The target is a putative DNA-binding helix-turn-helix protein from Rhodospirillales.

Target sequence: MTRDRDPDNLKAIGARLRAARLALGLTQKDLYEPLGVKAATWNHWESGKRLPDPLVMVKLKEMHGITIDWIYAGDASSLPFSLAKAVLQAAS

Starting binder: DRKYYKIIKFFVENFDNVLELLQSLLDKLDDEYDDSEDDDETEAAFELLQFAMDAGELSKDPAEFEKALIKNFEENEEEYEGVFDLVEALLS

Backbone model:
């Protein structure tokens, strides 16, 4: 049973979540408040201390077009071109 | 003046290194608090520090950063009241 929750993978996932938010020019509150997530929980997601809740990430996709493929797998190919470019630059 | 101006001035004066400073404060807060306790003051502290970090990331200069902090603190003054003392303690 492969676990994608090792510290390095969680940090990469958190970094891509942060990159997507910054590419949109948004604060953490701009995302966690409408998504119904506590500030402490969002901090743990972006810092890579916890795996983001997949159901919340689906809502994030619906709100802003950020795909779960980007968040969990680093695959920018499903993102709109301008957003894909911005998130790859922010993640570096 | 208002209590939070002291904290704002400190963050603005340290703008060049503010992201590292704020990350250190977030780490201290996380270490000192038990996640099993649902404490409104702790949640508000995360909200304040995460907003300040986001504003530091998104602002192009200290003046823009200061404006963002002032607006956030004014809009959330009641929620943040007990948090200002906590933040000062973390800074010491």
């Amino acid at each position: 049973m492969t676990r994608d929750r090792d510290p390095d993978n969680l940090k990469a996932i958190g970094a891509r979540l942060r990159a997507a938010r910054l590419a949109l020019g948004l604060t953490q509150k701009d995302l966690y408040e409408p998504l119904g997530v506590k500030a402490a929980t969002w901090n743990h997601w972006e810092s890579g201390k916890r795996l983001p809740d997949p159901l919340v990430m689906v809502k994030l996709k619906e709100m802003h077009g950020i795909t779960i493929d980007w968040i969990y797998a680093g695959d920018a190919s499903s993102l709109p071109f301008s957003l894909a470019k911005a998130v790859l630059q922010a993640a570096s | 003046d208002r209590k939070y101006y002291k904290i704002i001035k400190f963050f603005v004066e340290n703008f060049d290194n503010v992201l590292e400073l704020l990350q250190s404060l977030l780490d201290k807060l996380d270490d000192e608090y038990d996640d099993s306790e649902d404490d409104d003051e702790t949640e508000a502290a995360f909200e304040l520090l995460q907003f300040a970090m986001d504003a530091g990331e998104l602002s192009k200069d200290p003046a823009e950063f200061e404006k963002a902090l002032i607006k956030n603190f004014e809009e959330n003054e009641e929620e943040y009241e007990g948090v200002f003392d906590l933040v000062e303690a973390l800074l010491s």

Every structure and binding effect described here is a computed prediction, presumably a reasonable guess, but not a measurement.

Q: Does D38->E/L58->I undermine what the starting binder already does well? Its loop residue D38 forms a salt bridge with target K38, and L58, on helix 3, rests against target L22, G25 and T27.

A: Yes, predicted binding weakens, so the starting binder remains the parent sequence for the next mutant. No reliable pose emerges to show which substitution is responsible.

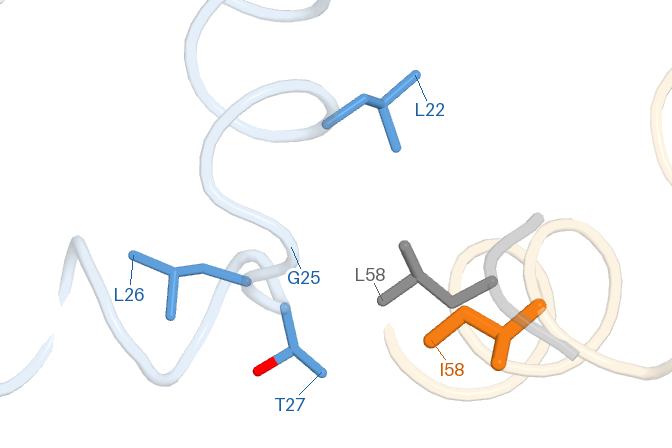
L58->I beside target L22, G25, L26 and T27, with the old side chain gray, the new one orange and target residues blue. Throughout, dashed lines are the polar contacts of just the one model drawn; a bond that most other predictions lack is treated as absent in the text.

Q: Is L58->D, which puts a charge against that same target patch, worth pursuing?

A: No, it is predicted to bind worse. The mutant cannot be placed with confidence, but a carboxylate probably suits the nonpolar surface around target L22 poorly.

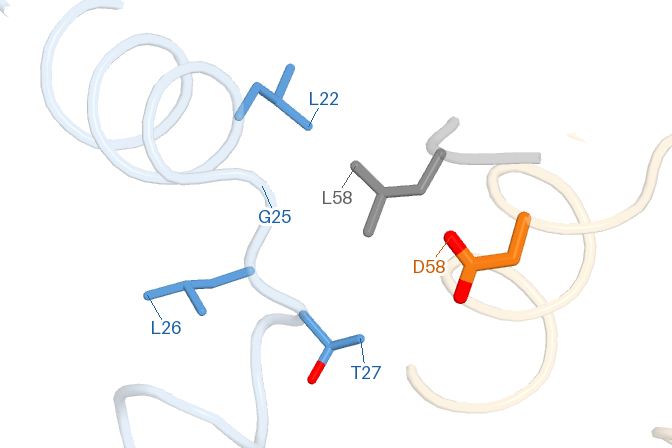
L58->D beside target L22, G25, L26 and T27.

Q: How does D38->V/A55->Y look for binding? Binder D38 pairs with target K38, while A55, on helix 3, has no lasting target contact.

A: Promising: predicted binding improves, and this becomes the parent sequence. V38 only grazes target A40, while Y55 lies against target T27. Binder D30 and D35 gain packing against target H44, and binder Q50 loses it at target N43. The added aromatic surface may outweigh the lost salt bridge, but neither substitution is tested alone.

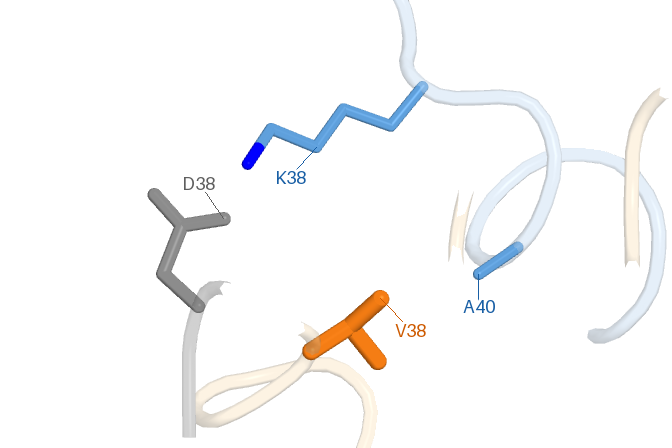
D38->V with target K38 and A40.

Q: Does D54->S undermine the parent sequence? On helix 3, D54 forms a salt bridge with target R21, contacts target T27 and Q28, and hydrogen-bonds to the latter's backbone and side chain.

A: No, it builds on it, with better predicted binding, and is carried forward. S54 keeps the T27 contact and the backbone bond. Binder E57 now pairs with target R21, and binder L58 gains packing against target L26 and T27. A small, neutral residue may let the helix settle closer while leaving the arginine to E57.

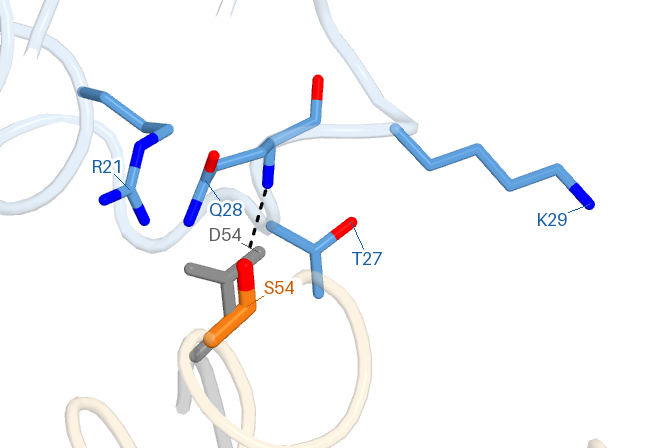
D54->S with target R21, T27, Q28 and K29.

Q: Is S36->G, at a binder loop position with no regular target partner, worth pursuing?

A: Yes, it is expected to bind better, and it joins the parent sequence. G36 finds no partner either, and binder D35 loses its packing against target H44. The contacts do not explain the gain, though glycine may ease the loop's turn.

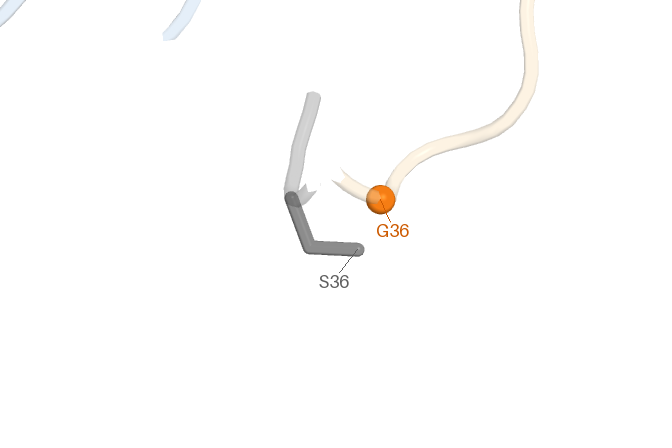
S36->G, with no target residue near enough to draw.

Q: How does V18->T/Y33->N/S54->D look? Binder V18, on helix 2, and Y33, in a loop, make no consistent target contact; S54 touches target T27 and bonds to the backbone of target Q28.

A: Very poor; predicted binding deteriorates sharply. T18 and N33 stay out of contact, while D54 regains target R21 and binder E57 loses it. That exchange may hurt, and the two polar replacements may also unsettle the binder's fold.

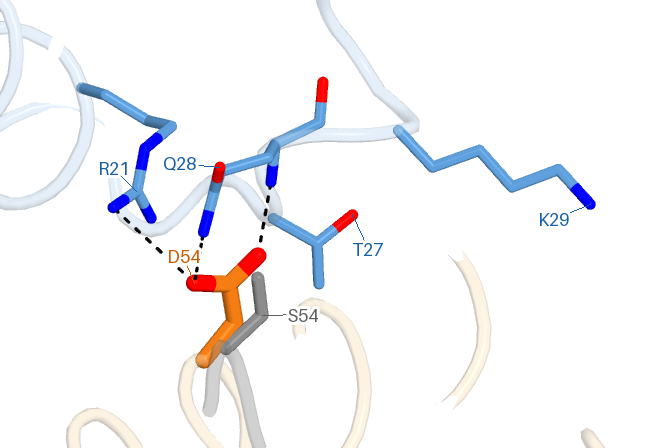
S54->D with target R21, T27, Q28 and K29.

Q: Does E43->D undermine what the parent sequence does well? E43, on helix 3, lies against target K38 and A39 and hydrogen-bonds to the backbone of target A39 and A40.

A: Yes, modelled binding is far worse. D43 keeps the K38 contact and the A40 bond but loses A39, while binder D35 returns to target H44. The charge is the same, so aspartate is probably too short to reach both backbone groups.

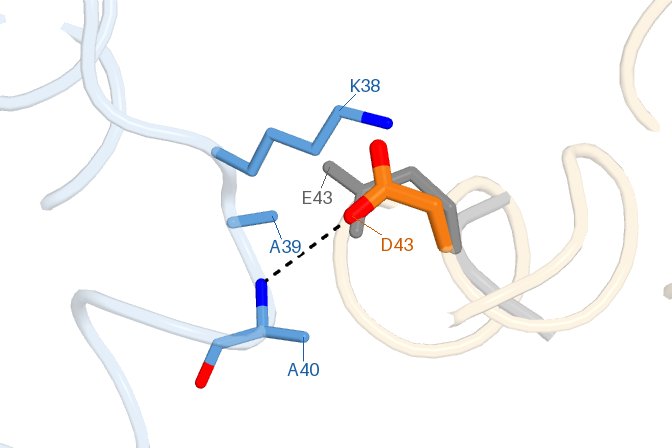
E43->D with target K38, A39 and A40.

Q: Is E47->G worth pursuing, given that this helix 3 glutamate rests on target A39?

A: No, it is predicted to bind much worse. G47 only brushes target Y32 and A39. Binder D35 loses its salt bridge to target R50, and binder Q50 its intermittent contact with target N43. Glycine removes packing surface and probably loosens the main binding helix.

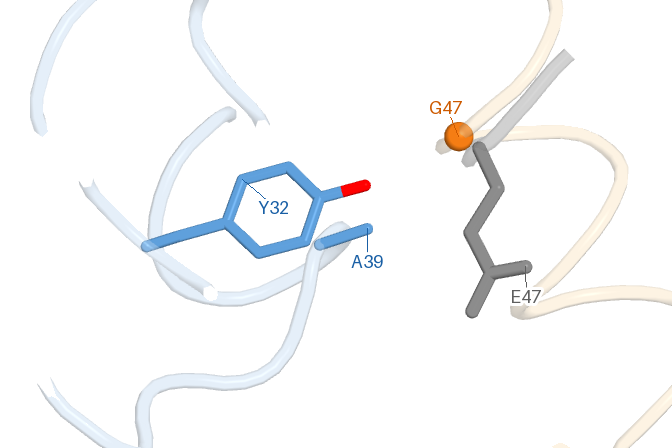
E47->G with target Y32 and A39.

Q: How does I7->V/E43->D look for binding? I7, on helix 1, has no stable target contact, whereas E43 engages target K38, A39 and A40.

A: Poor; computed binding falls steeply, and no dependable pose is found. E43->D already does great harm alone, so it could account for this without any effect from V7.

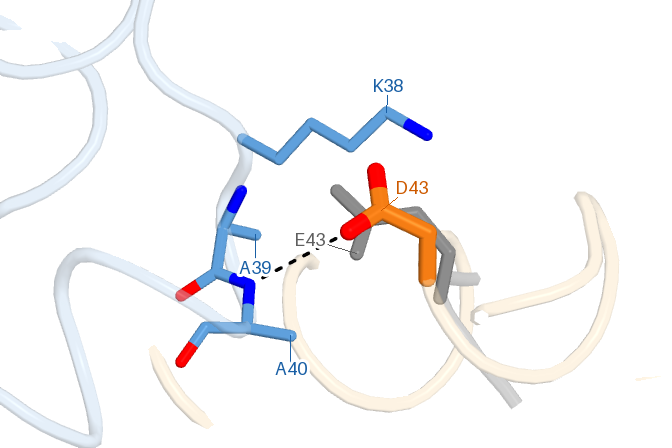
E43->D with target K38, A39 and A40.

Q: Does E57->W undermine the parent sequence? On helix 3, E57 forms salt bridges with target R18 and R21 and leans on target L22.

A: Yes, predicted binding suffers greatly. The mutant's placement is uncertain, but a bulky, neutral ring cannot make those salt bridges, which is the likely cost.

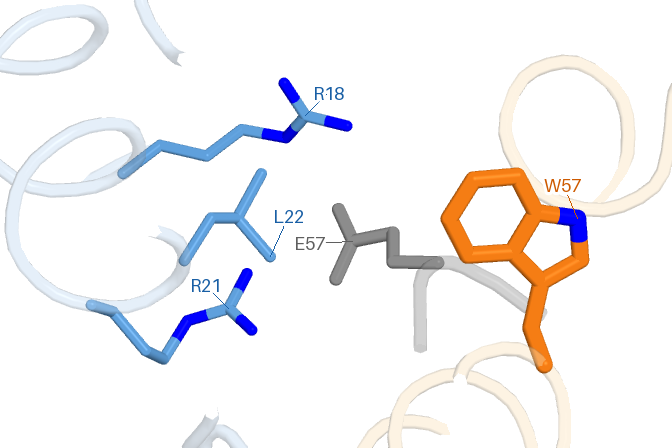
E57->W laid onto the parent sequence's pose, with target R18, R21 and L22.

Q: Is L58->F worth pursuing? The binder's leucine currently nestles against target L22, G25, L26 and T27.

A: No, expected binding is far weaker. F58 keeps the rest of the patch, but both it and binder Y55 lose target T27. Farther away, binder L26 gains target N43 as binder Q50 loses it, and binder Y33 meets target H44. This suggests that the ring fits less well than leucine and shifts the whole binder.

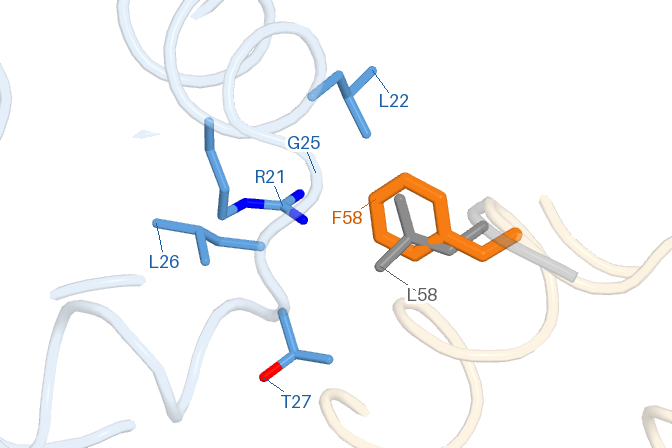
L58->F with target R21, L22, G25, L26 and T27.

Q: How does D35->N/F46->Y/M53->Q look? Loop residue D35 pairs with target R50; on helix 3, F46 covers target A39, A40 and N43, and M53 just reaches target Q28.

A: Promising: modelled binding improves, and all three enter the parent sequence. N35 gives up the salt bridge, Y46 keeps the same packing, and Q53 hydrogen-bonds to target Q28. New hydrogen bonds also join binder S54 to target Q28 and binder D30 to target N43. This richer polar network may explain the gain, though no single substitution can take the credit.

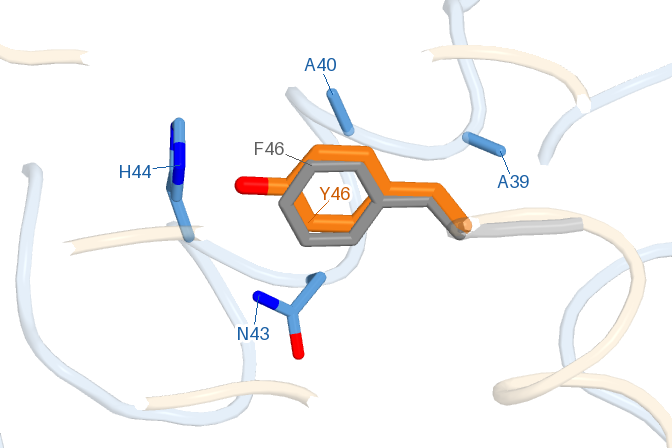
F46->Y with target A39, A40, N43 and H44.

Q: Does Q50->E/Q53->R/L91->M undermine the new parent sequence? Both helix 3 glutamines hydrogen-bond to target Q28, and Q50 also touches target N43 and bonds to the backbone of target A39. L91, on helix 4, has no regular target contact.

A: Yes, predicted binding is much worse. E50 loses target A39, R53 only skims target Q28, N43 and E46, and M91 stays out of contact. Binder D27 loses a salt bridge to target K49, and binder D30 loses some contact with target N43 and K49. Glutamate lacks glutamine's hydrogen-bond donor and arginine may be too long, but their effects cannot be separated.

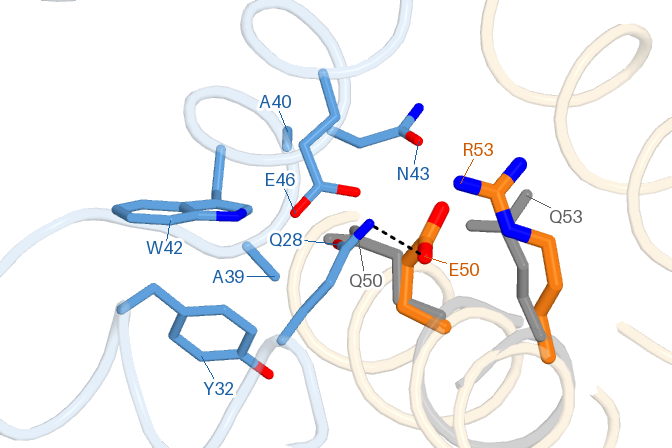
Q50->E/Q53->R with target residues including Q28, A39, N43 and E46.

Q: Is S54->D worth pursuing by itself? The serine now touches target T27 and bonds to both the backbone and side chain of target Q28.

A: No, it is computed to bind worse. D54 keeps those contacts and pairs with target R21, but binder E57 loses that salt bridge and its packing against target R18, and binder Q50 slips off target N43. The added salt bridge apparently costs more than it brings.

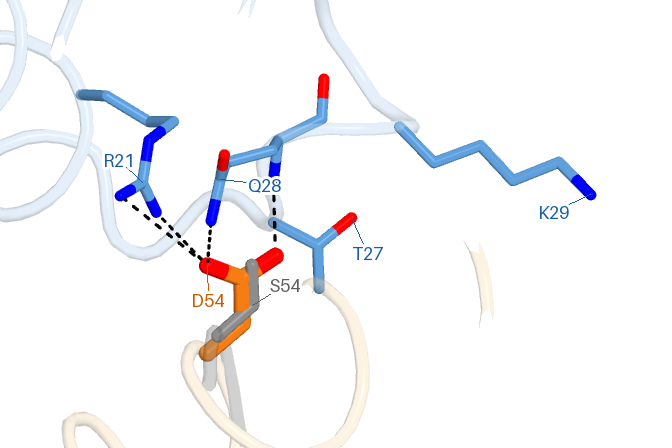
S54->D with target R21, T27, Q28 and K29.

Q: How does D30->N look for binding? On helix 2, D30 hydrogen-bonds to target N43 and H44 and forms a salt bridge with target K49.

A: Very poor; predicted binding drops a long way. N30 keeps the hydrogen bonds, but neither it nor binder D27 forms a salt bridge with target K49, and binder L58 loses target L22. With the shape nearly unchanged, the negative charge seems to be what matters.

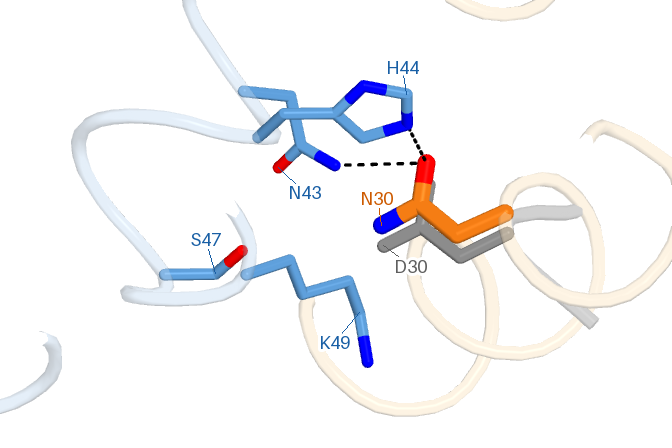
D30->N with target N43, H44, S47 and K49.

Q: Does E43->D/S54->D undermine the parent sequence, where E43 holds the target backbone at A39 and A40 and S54 meets target T27 and Q28?

A: Yes, expected binding is far worse. D43 trades the backbone bonds for a salt bridge with target K38, and D54 pairs with target R21. Binder Q50, E57 and L58 lose packing against target N43, R18 and L26, respectively. Each substitution also hurts alone, and the new charge pairs seem unable to make up for a poorer fit.

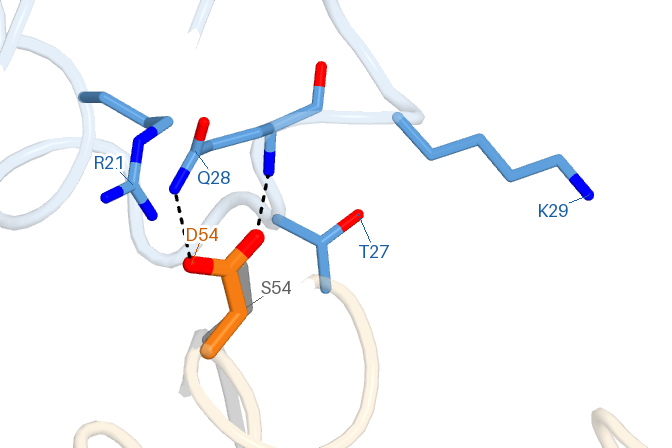
S54->D with target R21, T27, Q28 and K29.

Q: Is N72->I, at a helix 4 position without lasting target contact, worth pursuing?

A: No, it is predicted to bind much worse. I72 makes no lasting contact either, and binder Q50 loses its packing against target N43. That small change does not explain so large a drop.

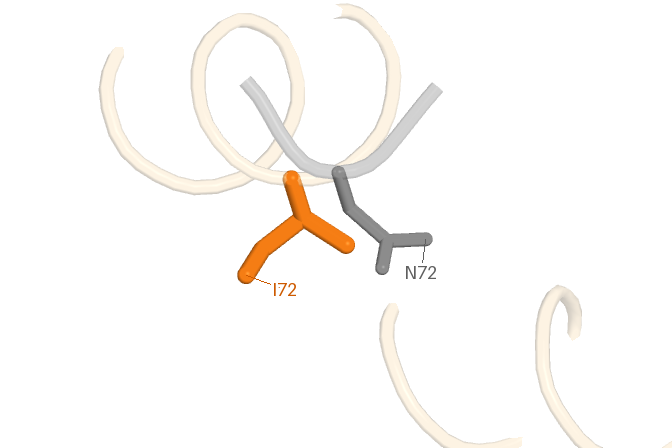
N72->I, with no target residue near enough to draw.

Q: How does D39->S/S54->D look? Binder D39 sits in a loop with no consistent target partner, while S54 engages target T27 and Q28.

A: Poor; modelled binding deteriorates. S39 gains no partner, and D54 again pairs with target R21. Binder Q50, Y55 and E57 lose packing against target N43, T27 and R18, respectively. The outcome resembles that of S54->D alone, making it the likelier cause.

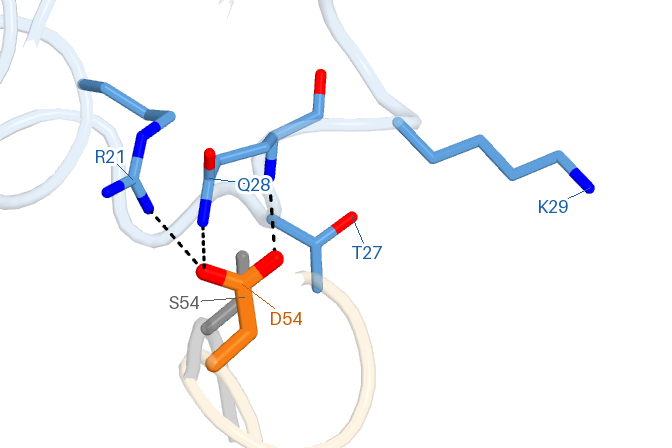
S54->D with target R21, T27, Q28 and K29.

The best design overall carries D35->N/S36->G/D38->V/F46->Y/M53->Q/D54->S/A55->Y. Its interface is modelled with confidence, and it is predicted to bind far better than the starting binder.

Final sequence: DRKYYKIIKFFVENFDNVLELLQSLLDKLDDEYDNGEVDDETEAAYELLQFAQSYGELSKDPAEFEKALIKNFEENEEEYEGVFDLVEALLS

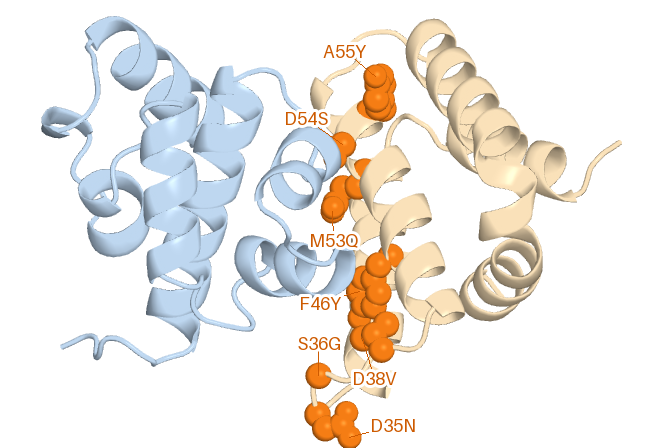
The final complex, with the target pale blue, the binder pale orange and side chains that differ from the start as orange spheres.

The predictions favor an interface carried by binder helix 3, with support from helix 2. They favor acids in particular places: E43, long enough to reach the target backbone at A39 and A40; E57, facing target R18 and R21; and D30, alongside D27, facing target K49. Around target Q28 they prefer neutral hydrogen-bonding side chains, namely binder Q50, Q53 and a small S54. Leucine at binder position 58 suits the target patch of L22, G25, L26 and T27. Binder Y46 covers target A39, A40 and N43, and binder Y55 covers target T27, though neither tyrosine is tested alone. In the binder's loop, glycine is favored at 36, and the salt bridges from 35 and 38 appear dispensable.

On the binder, the predictions argue against shortening E43, neutralizing D30, or placing glycine at 47, tryptophan at 57, aspartate or phenylalanine at 58, or isoleucine at 72. They also disfavor charges around target Q28, most clearly aspartate at binder position 54, whose salt bridge repeatedly comes at the expense of its neighbors' contacts.